How a Two-Helix Minibinder Meets FlgN: A Design-by-Design Reading

The target is the FlgN protein from Maledivibacter halophilus, a member of a family of bacterial flagellar export chaperones. The binder is a 67-residue minibinder. Both sequences come first.

Target sequence: MVDIMENQNIIKKLIHISKEKKALMQNIFDLTNRQRRFLELEKIETVLKQIDLKDKYISEVDELDVKFYTLFNELKKNLAVDSIDKMDVEKYPQMKILKDIVKKILKLTEKIKIVDNQNINMLKQDMDEIRDKLKGVKKGQKATNAYGAYKNQISSMFFDKKK

Starting binder sequence: MFTEKEIKRILFRLRDGYEDVLGGDPDEEIEVVTEEEEERKEKRKPKRKIRAETYGELVKWLKKDDQ

This is the structural model for those sequences.
């Protein structure tokens, strides 16, 4: 009886921590979505400031994940299980609530991963362009003609492709 | 356009945050340029391990029951 109440309290704490994590990850997702615009503006100071704010949210997630880990392992120890899937859900119906929140966190994690990868790939493409320009300058030939064509193409890209 | 050095710095910060939040893929390497970047990476390793272990189990739990 006392063990059941203690375990119910642990599950309530896990749910609370998960709700806080979900909110922080929504903030991280919002920042990650806006990050593309800041990268396109090419202002290093602004980009780094946004990354610093994102880092603060990630640090708060880190703290929540440590608290979750401790309570999660305590719960498994109290229930004498080595895996959470062996838990008696009929005794602890609040685990359904926890499962639903964790599922939402994982879906949000995947959305963040997709947008992060897009931002990373854009920067890798920019780096490749820089390296290609340096190869063209070192060779010296046709640099004037290539530079003129490249410049016109870039201008068209900025005015048209963003739509 | 950012300089190559600026792009490397941004990529490190984006990839580093990616690993922290997503429990993600530690095998994807971004070039580490400075001692500060190396120290930052080392400080985060223990917390990433905790997240990966916990959420690895949670992922398995979700796949079994809600398939």
């Amino acid at each position: 009886m006392v063990d059941i109440m203690e375990n119910q309290n642990i599950i309530k704490k896990l749910i609370h921590i998960s709700k806080e994590k979900k909110a922080l990850m929504q903030n991280i997702f919002d920042l990650t979505n806006r990050q593309r615009r800041f990268l396109e503006l090419e202002k290093i100071e602004t980009v780094l400031k946004q990354i610093d704010l994102k880092d603060k949210y990630i640090s708060e997630v880190d703290e929540l994940d440590v608290k979750f880990y401790t309570l999660f392992n305590e719960l498994k120890k109290n229930l004498a299980v080595d895996s959470i899937d062996k838990m008696d859900v009929e005794k602890y119906p609040q685990m359904k609530i926890l499962k639903d929140i964790v599922k939402k966190i994982l879906k949000l994690t995947e959305k963040i991963k997709i947008v992060d990868n897009q931002n990373i790939n854009m920067l890798k493409q920019d780096m490749d362009e820089i390296r290609d320009k340096l190869k063209g300058v070192k060779k010296g030939q046709k640099a004037t003609n290539a530079y003129g064509a490249y410049k016109n193409q870039i201008s068209s890209m900025f005015f048209d492709k963003k739509k | 356009m950012f300089t190559e050095k600026e792009i490397k710095r941004i990529l490190f910060r984006l990839r580093d945050g990616y690993e922290d939040v997503l429990g993600g893929d530690p095998d994807e390497e971004i070039e580490v340029v400075t001692e500060e970047e190396e120290e930052r990476k080392e400080k985060r390793k223990p917390k990433r391990k905790i997240r990966a272990e916990t959420y690895g189990e949670l992922v398995k739990w979700l796949k079994k029951d809600d398939q």

Everything below, the structures as well as the effects on binding, is computed; nothing has been measured in a laboratory.

The site is a long, mostly helical surface on the target. Greasy residues run along it: I44, V47, I120, L123 and M127 face the binder's first helix, while F68, F72, V102 and L106 face its second. Charges surround them, with acids such as D52, D55, D62 and D65 and bases such as K21, K99, K103, K113 and K124. The binder answers with greasy side chains in the middle and charged ones around them. Each design below starts from the best design so far, and it is worth guessing each answer before reading on.

1. What happens when L11V on the binder's first helix is combined with R51E on its second? Predicted affinity is lower, so the starting design stays the best so far. L11 packs on the target's I120 and L123, and the shorter V11 keeps only L123. R51 forms salt bridges with the target's D62 and D65, whereas E51 sits near the same two acids with a matching negative charge. That repulsion probably hurts, though the smaller side chain at 11 may share the blame.

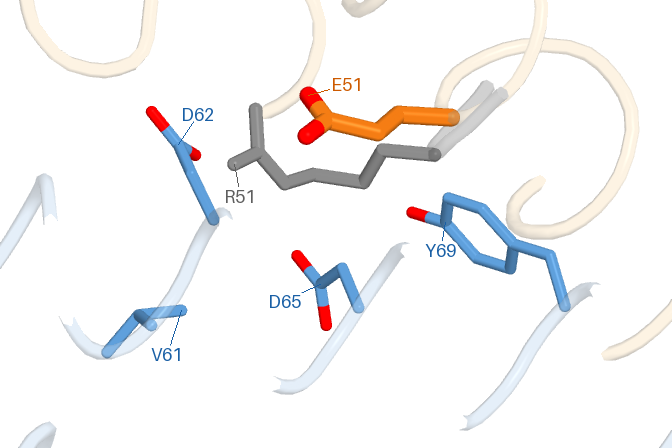
Close-up of R51E near the target's V61, D62, D65 and Y69, with the old side chain in gray, the new one in orange and the target in blue. The close-ups each come from a single predicted structure, whose polar contacts are dashed; the text follows the consensus of the predictions, so the two can differ.

2. Can the first helix take E6Q, which removes a charge, together with Y18F, which removes only a hydroxyl? This design is expected to be a weaker binder, and the best design so far is unchanged. Yet the direct contacts hardly move: residue 6 packs on the target's I44 before and after, and residue 18 keeps K113 and D116. Nearby L11 even gains a contact with K124. The contacts do not explain the drop, and the pair leaves open which change matters.

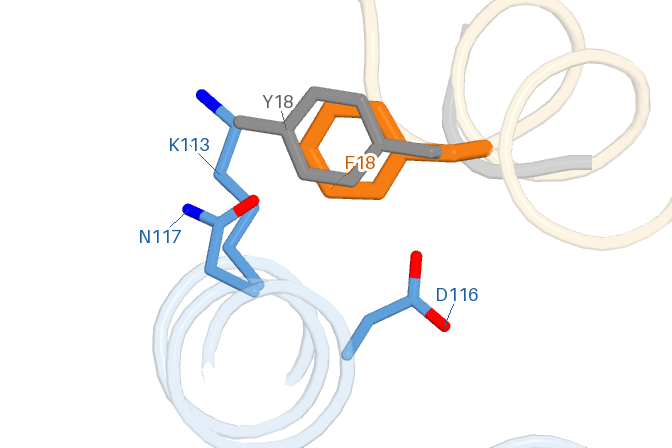
Close-up of Y18F beside the target's K113, D116 and N117.

3. How does the second helix respond to R51K, Y55L and D65T made together? Predicted affinity falls by a wide margin, and the model gives no reliable placement for the new side chains, so the starting design is kept. Only the old contacts can be read. R51 pairs with the target's D62 and D65, Y55 hydrogen-bonds to K21 and packs on it and L106, and D65 forms a salt bridge with K99. K51 keeps its positive charge, but T65 cannot replace the lost negative one, which may be part of the cost. The three changes cannot be separated.

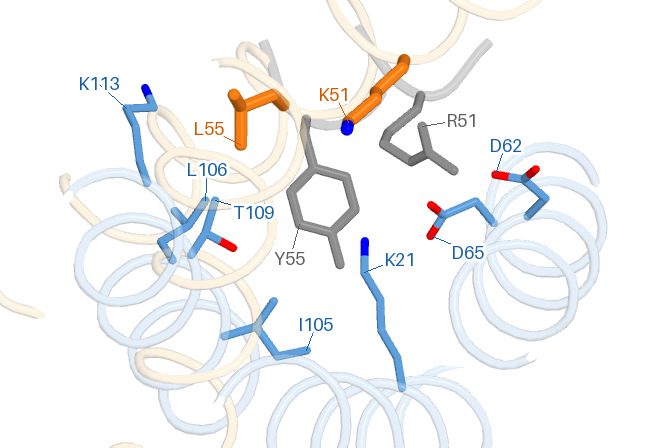
Close-up of Y55L and R51K, laid onto the earlier design's pose, near the target's K21, D62, D65, I105, L106, T109 and K113.

4. What if two leucines on the second helix are reshaped, by L58I and L62F? The design ranks lower, and the starting design remains the best so far. I58 still packs on the target's F68, F72 and V102, just as L58 does. F62 holds K99 and K103 but loses V102, the one greasy partner L62 has. A bulkier ring may suit that spot less well, although the new branching at position 58 could also contribute.

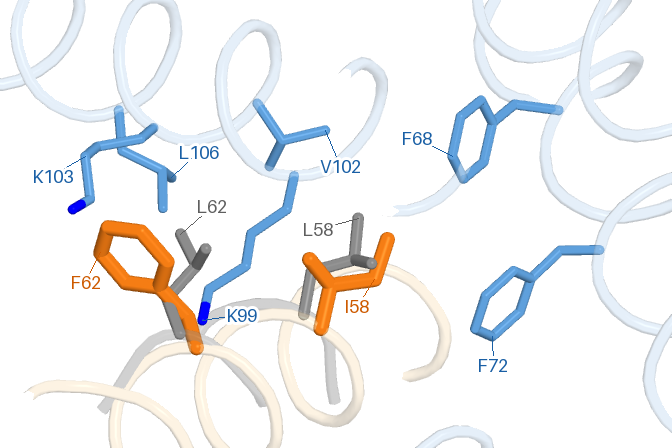
Close-up of L62F and L58I among the target's F68, F72, K99, V102, K103 and L106.

5. What do F2L, in the loop before the first helix, and L58D, in the second helix, do as a pair? The design is predicted to diminish binding strongly, with no trustworthy pose for the new side chains, and it is not carried forward. F2 packs on the target's L39, E42, K43 and I44, and L58 on F68, F72 and V102. Leucine at least stays greasy, while aspartate would bring a charge to a cluster of greasy side chains. That makes L58D the likelier problem, but the pair does not prove it.

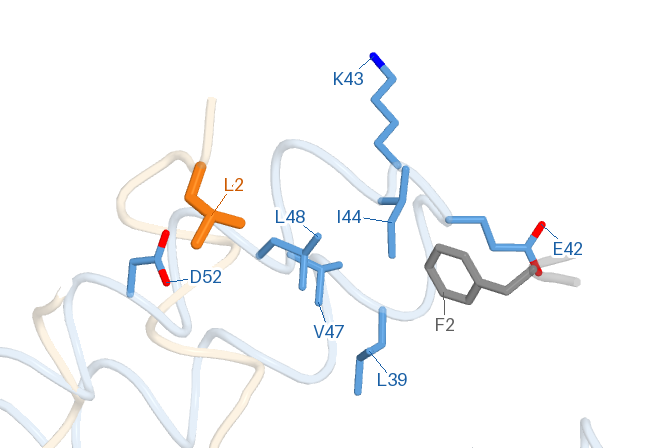
Close-up of F2L, laid onto the earlier design's pose, near the target's L39, E42, K43, I44, V47, L48 and D52.

6. Is there room for larger side chains through G17Q on the first helix and K47F on the second? Predicted affinity is higher, and this becomes the best design so far. G17 has no side chain and only grazes the target's I58. Q17 packs on K54 and I58, and hydrogen-bonds to D55 and to the backbone of I51. At position 47, lysine packs on D62, while phenylalanine packs on D62 and V66. The gain comes even though R44 loses its salt bridge with D55. New polar and greasy contacts plausibly drive it, in shares the pair cannot settle.

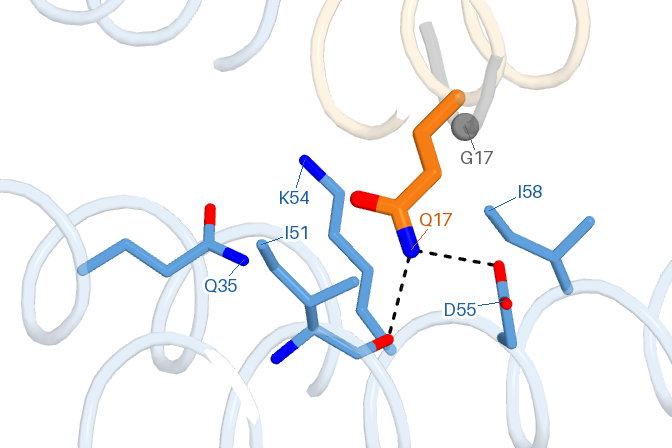
Close-up of G17Q with the target's Q35, I51, K54, D55 and I58.

7. Next on the first helix, what do R15Q and Y18L do to the new best? This design is expected to be a stronger binder, and both changes are carried forward. R15 packs on the target's I120 but lies near K124, a like charge. Q15 keeps I120 without the positive charge, so relief of repulsion is a reasonable guess. L18 holds K113 and D116 but gives up the tyrosine's contacts with N117 and I120. The smaller side chain is at least tolerated here, and its own effect remains unknown.

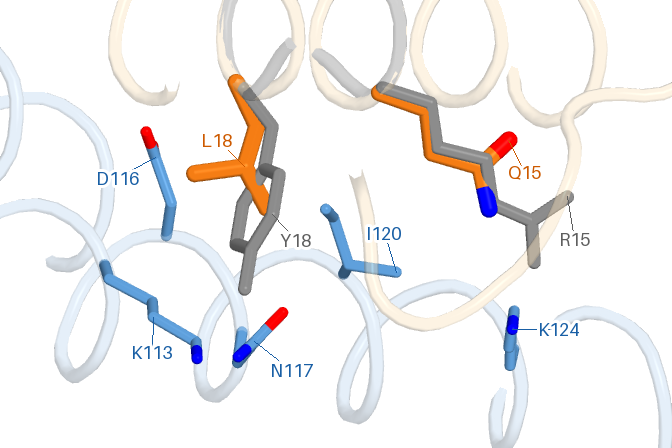
Close-up of Y18L and R15Q beside the target's K113, D116, N117, I120 and K124.

8. Can two greasy positions turn polar, with F2N in the opening loop and I50K on the second helix? Predicted affinity drops sharply, and the best design so far stands. F2 packs on the target's L39, E42, I44 and L123, while N2 makes no lasting contact at all. Its neighbors suffer too: M1 loses its backbone hydrogen bond to E42, and E6 loses I44. K50 still packs on Y69, as I50 does. Losing the greasy anchor at position 2 is the likelier cause, but the lysine is not cleared.

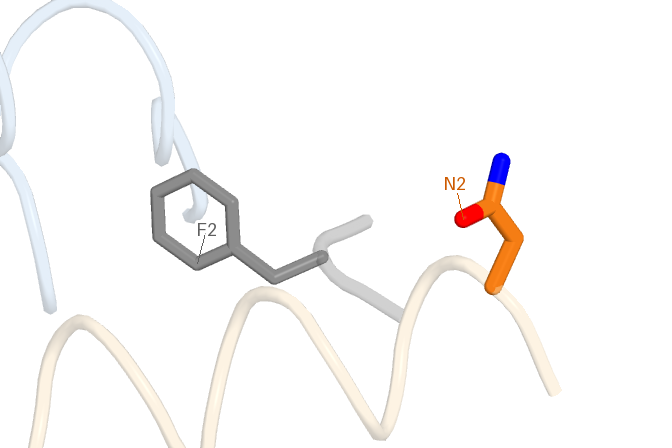
Close-up of F2N, with the old binder laid onto the new pose and no target residue close enough to be drawn.

9. How does the end of the first helix and the loop after it respond to L14I, L22K and G23L? Predicted affinity rises, and all three changes join the best design so far. I14 keeps the target's I120, giving up I51 for Q35 and D116. K22 loses the contact with K113 that L22 makes. G23 touches nothing steadily, whereas L23 packs on I105, L106 and T109. Y55 lets go of I105 and L106 at the same time. The added greasy side chain at 23 is a plausible source of the gain, though no design tests it alone.

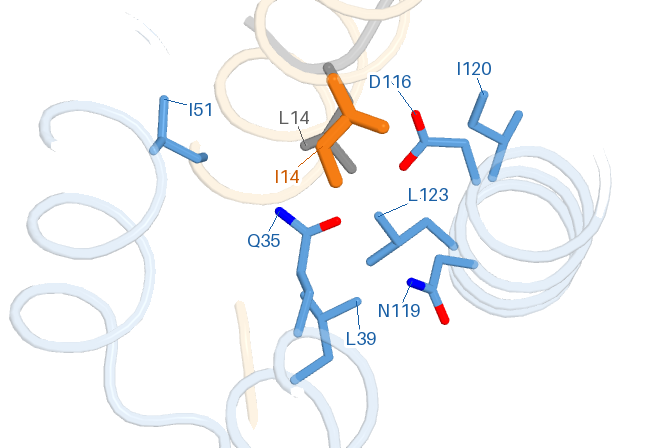
Close-up of L14I among the target's Q35, L39, I51, D116, N119, I120 and L123.

10. What follows from V21S, near the end of the first helix, paired with D25E in the loop? The design ranks lower and is set aside. V21 packs on the target's M25, T109 and I112, while the small, polar S21 only brushes T109, I112 and D116. D25 sits near E110, a like charge, and E25 instead forms a salt bridge with K113. That new bridge does not rescue the design, which suggests, without proving, that the lost greasy packing at 21 costs more.

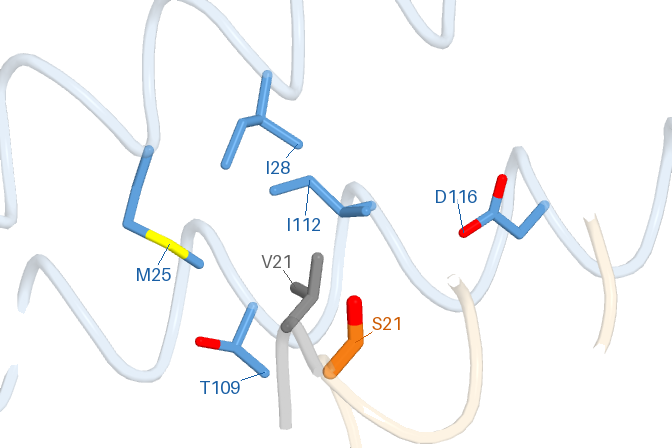
Close-up of V21S near the target's M25, I28, T109, I112 and D116.

11. Do bulkier side chains help when T3M in the opening loop meets I50Y on the second helix? Predicted affinity is lower, so the best design so far does not change. T3 only grazes the target's I130, and M3 finds no steady partner. I50 packs on D65 and Y69, while Y50 trades D65 for V66 and keeps Y69. Elsewhere, F2 loses L39 and E6 loses I44. The swap at 50 looks even on contacts, so they give no clear reason for the result.

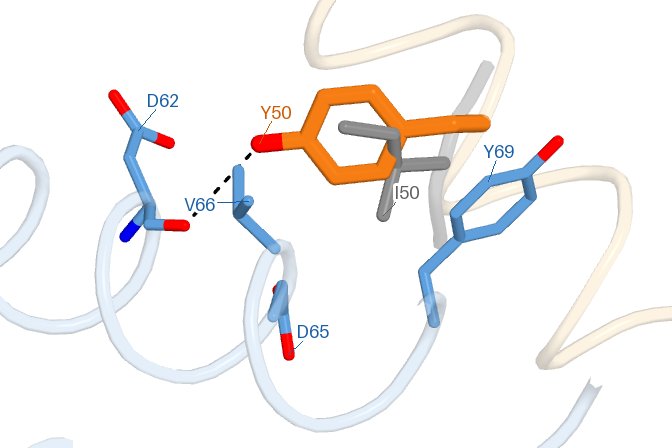
Close-up of I50Y with the target's D62, D65, V66 and Y69.

12. What if the second helix carries R51Y, which removes a positive charge, and L62E, which adds a negative one? The design is predicted to be a much weaker binder, and it is not kept. R51 holds salt bridges with the target's D62 and D65, but Y51 merely skims L106. L62 packs on K99, V102 and K103. E62 gains a salt bridge with K103 and still packs on K99, but loses V102. One new charge pair apparently does not repay the lost ones and the lost greasy contact.

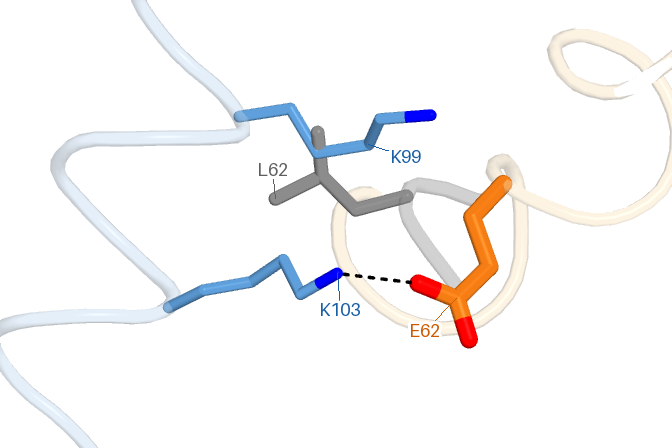
Close-up of L62E, with the old binder laid onto the new pose, near the target's K99 and K103.

13. Could two tyrosines on the second helix, T54Y and E57Y, find more to hold? Predicted affinity falls steeply, and the best design so far remains. The new contacts look rich: Y54 packs on the target's D65, F68 and Y69 and hydrogen-bonds to K21 and D65, though it loses F72. Y57 packs on F72, K76, S83 and I84 and hydrogen-bonds to the backbone of D82 and I84. It cannot, however, replace E57's salt bridge with K76. That lost charge pair may matter, but the contacts alone do not account for so large a fall.

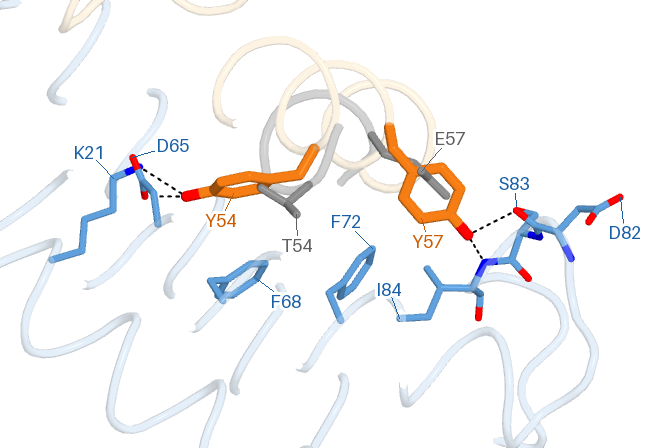
Close-up of E57Y and T54Y among the target's K21, D65, F68, F72, D82, S83 and I84.

14. Does a slightly longer acid matter, in D25E in the loop and D65E at the end of the second helix? Predicted affinity is essentially unchanged, and neither change is adopted. E25 swaps closeness to the target's E110 for a salt bridge with K113. E65 keeps the salt bridge with K99 that D65 makes. Retaining the negative charge probably explains the calm at 65, although two small opposite effects could also cancel.

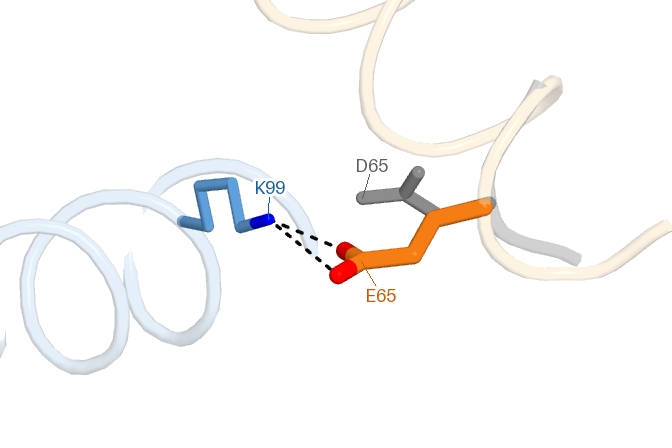
Close-up of D65E facing the target's K99.

15. What comes of V21S on the first helix with V59A and D65E on the second? This design is predicted to diminish binding, and the best design so far holds. S21 packs on the target's K113 in place of M25, T109 and I112. V59 packs on L106, which A59 only grazes. E65 keeps the salt bridge with K99. Two greasy side chains shrink at once, so lost packing is the natural suspect, with the share of each undecided.

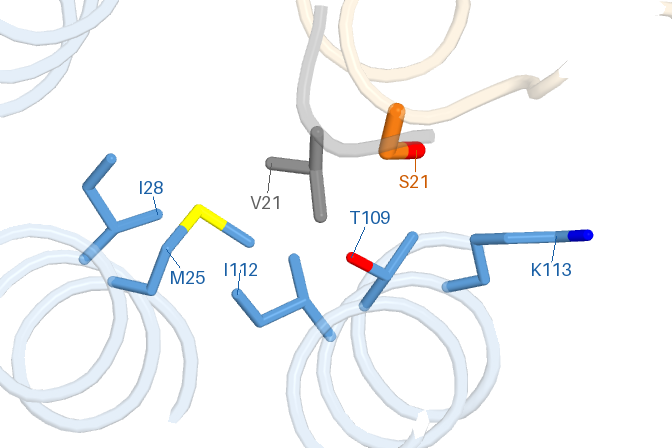
Close-up of V21S near the target's M25, I28, T109, I112 and K113.

16. Does reversing a charge with E38K, at the start of the second helix, matter when D65E comes along? The design ranks level with the best design so far, which is kept. Residue 38 has no steady contact with the target before or after, so an even result is unsurprising. E65 again holds the salt bridge with K99, as D65 does.

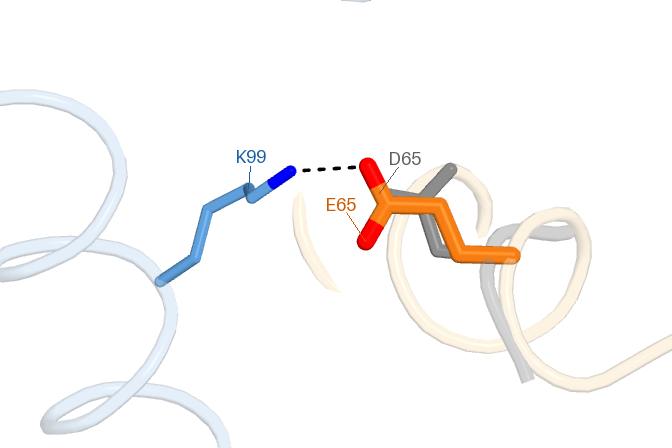
Close-up of D65E and the target's K99.

The best design overall is therefore the one reached with L14I, L22K and G23L, added to G17Q, K47F, R15Q and Y18L. Its predicted affinity is far higher than that of the starting design, and its modelled interface is confident.

Final binder sequence: MFTEKEIKRILFRIQDQLEDVKLGDPDEEIEVVTEEEEERKEKRKPFRKIRAETYGELVKWLKKDDQ

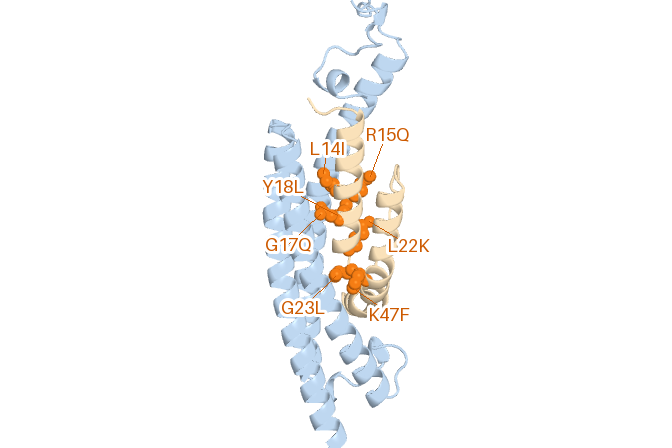
The whole final complex, with the target in pale blue, the binder in pale orange and the side chains that differ from the start as orange spheres.

What does this target want from a binder? The predictions favor greasy side chains where the target is greasy. On the binder's second helix, leucine at 58 and 62 outranks every replacement tried, and the charged ones come with the largest losses, always alongside another change. F2 and I50 also look worth keeping, though neither is tested alone. At 21, valine is favored over serine: both serine designs rank lower, and D25E and D65E, which accompany it, look neutral elsewhere.

Charge should be matched to the target's. Arginine at 51 suits the acids D62 and D65, and glutamate, lysine and tyrosine there all appear in weaker designs. An acid at 65 suits K99, and either length serves. E57, which pairs with K76, is best left alone on present evidence, as is its neighbor T54.

Positions with little to hold can be worth filling: glutamine at 17, phenylalanine at 47 and leucine at 23 all arrive in designs that rank higher, as do glutamine at 15 and leucine at 18. What to avoid is a charge among greasy neighbors, a like charge facing the target's own, and trust in contact lists alone, since the two tyrosines gain contacts and still fare badly.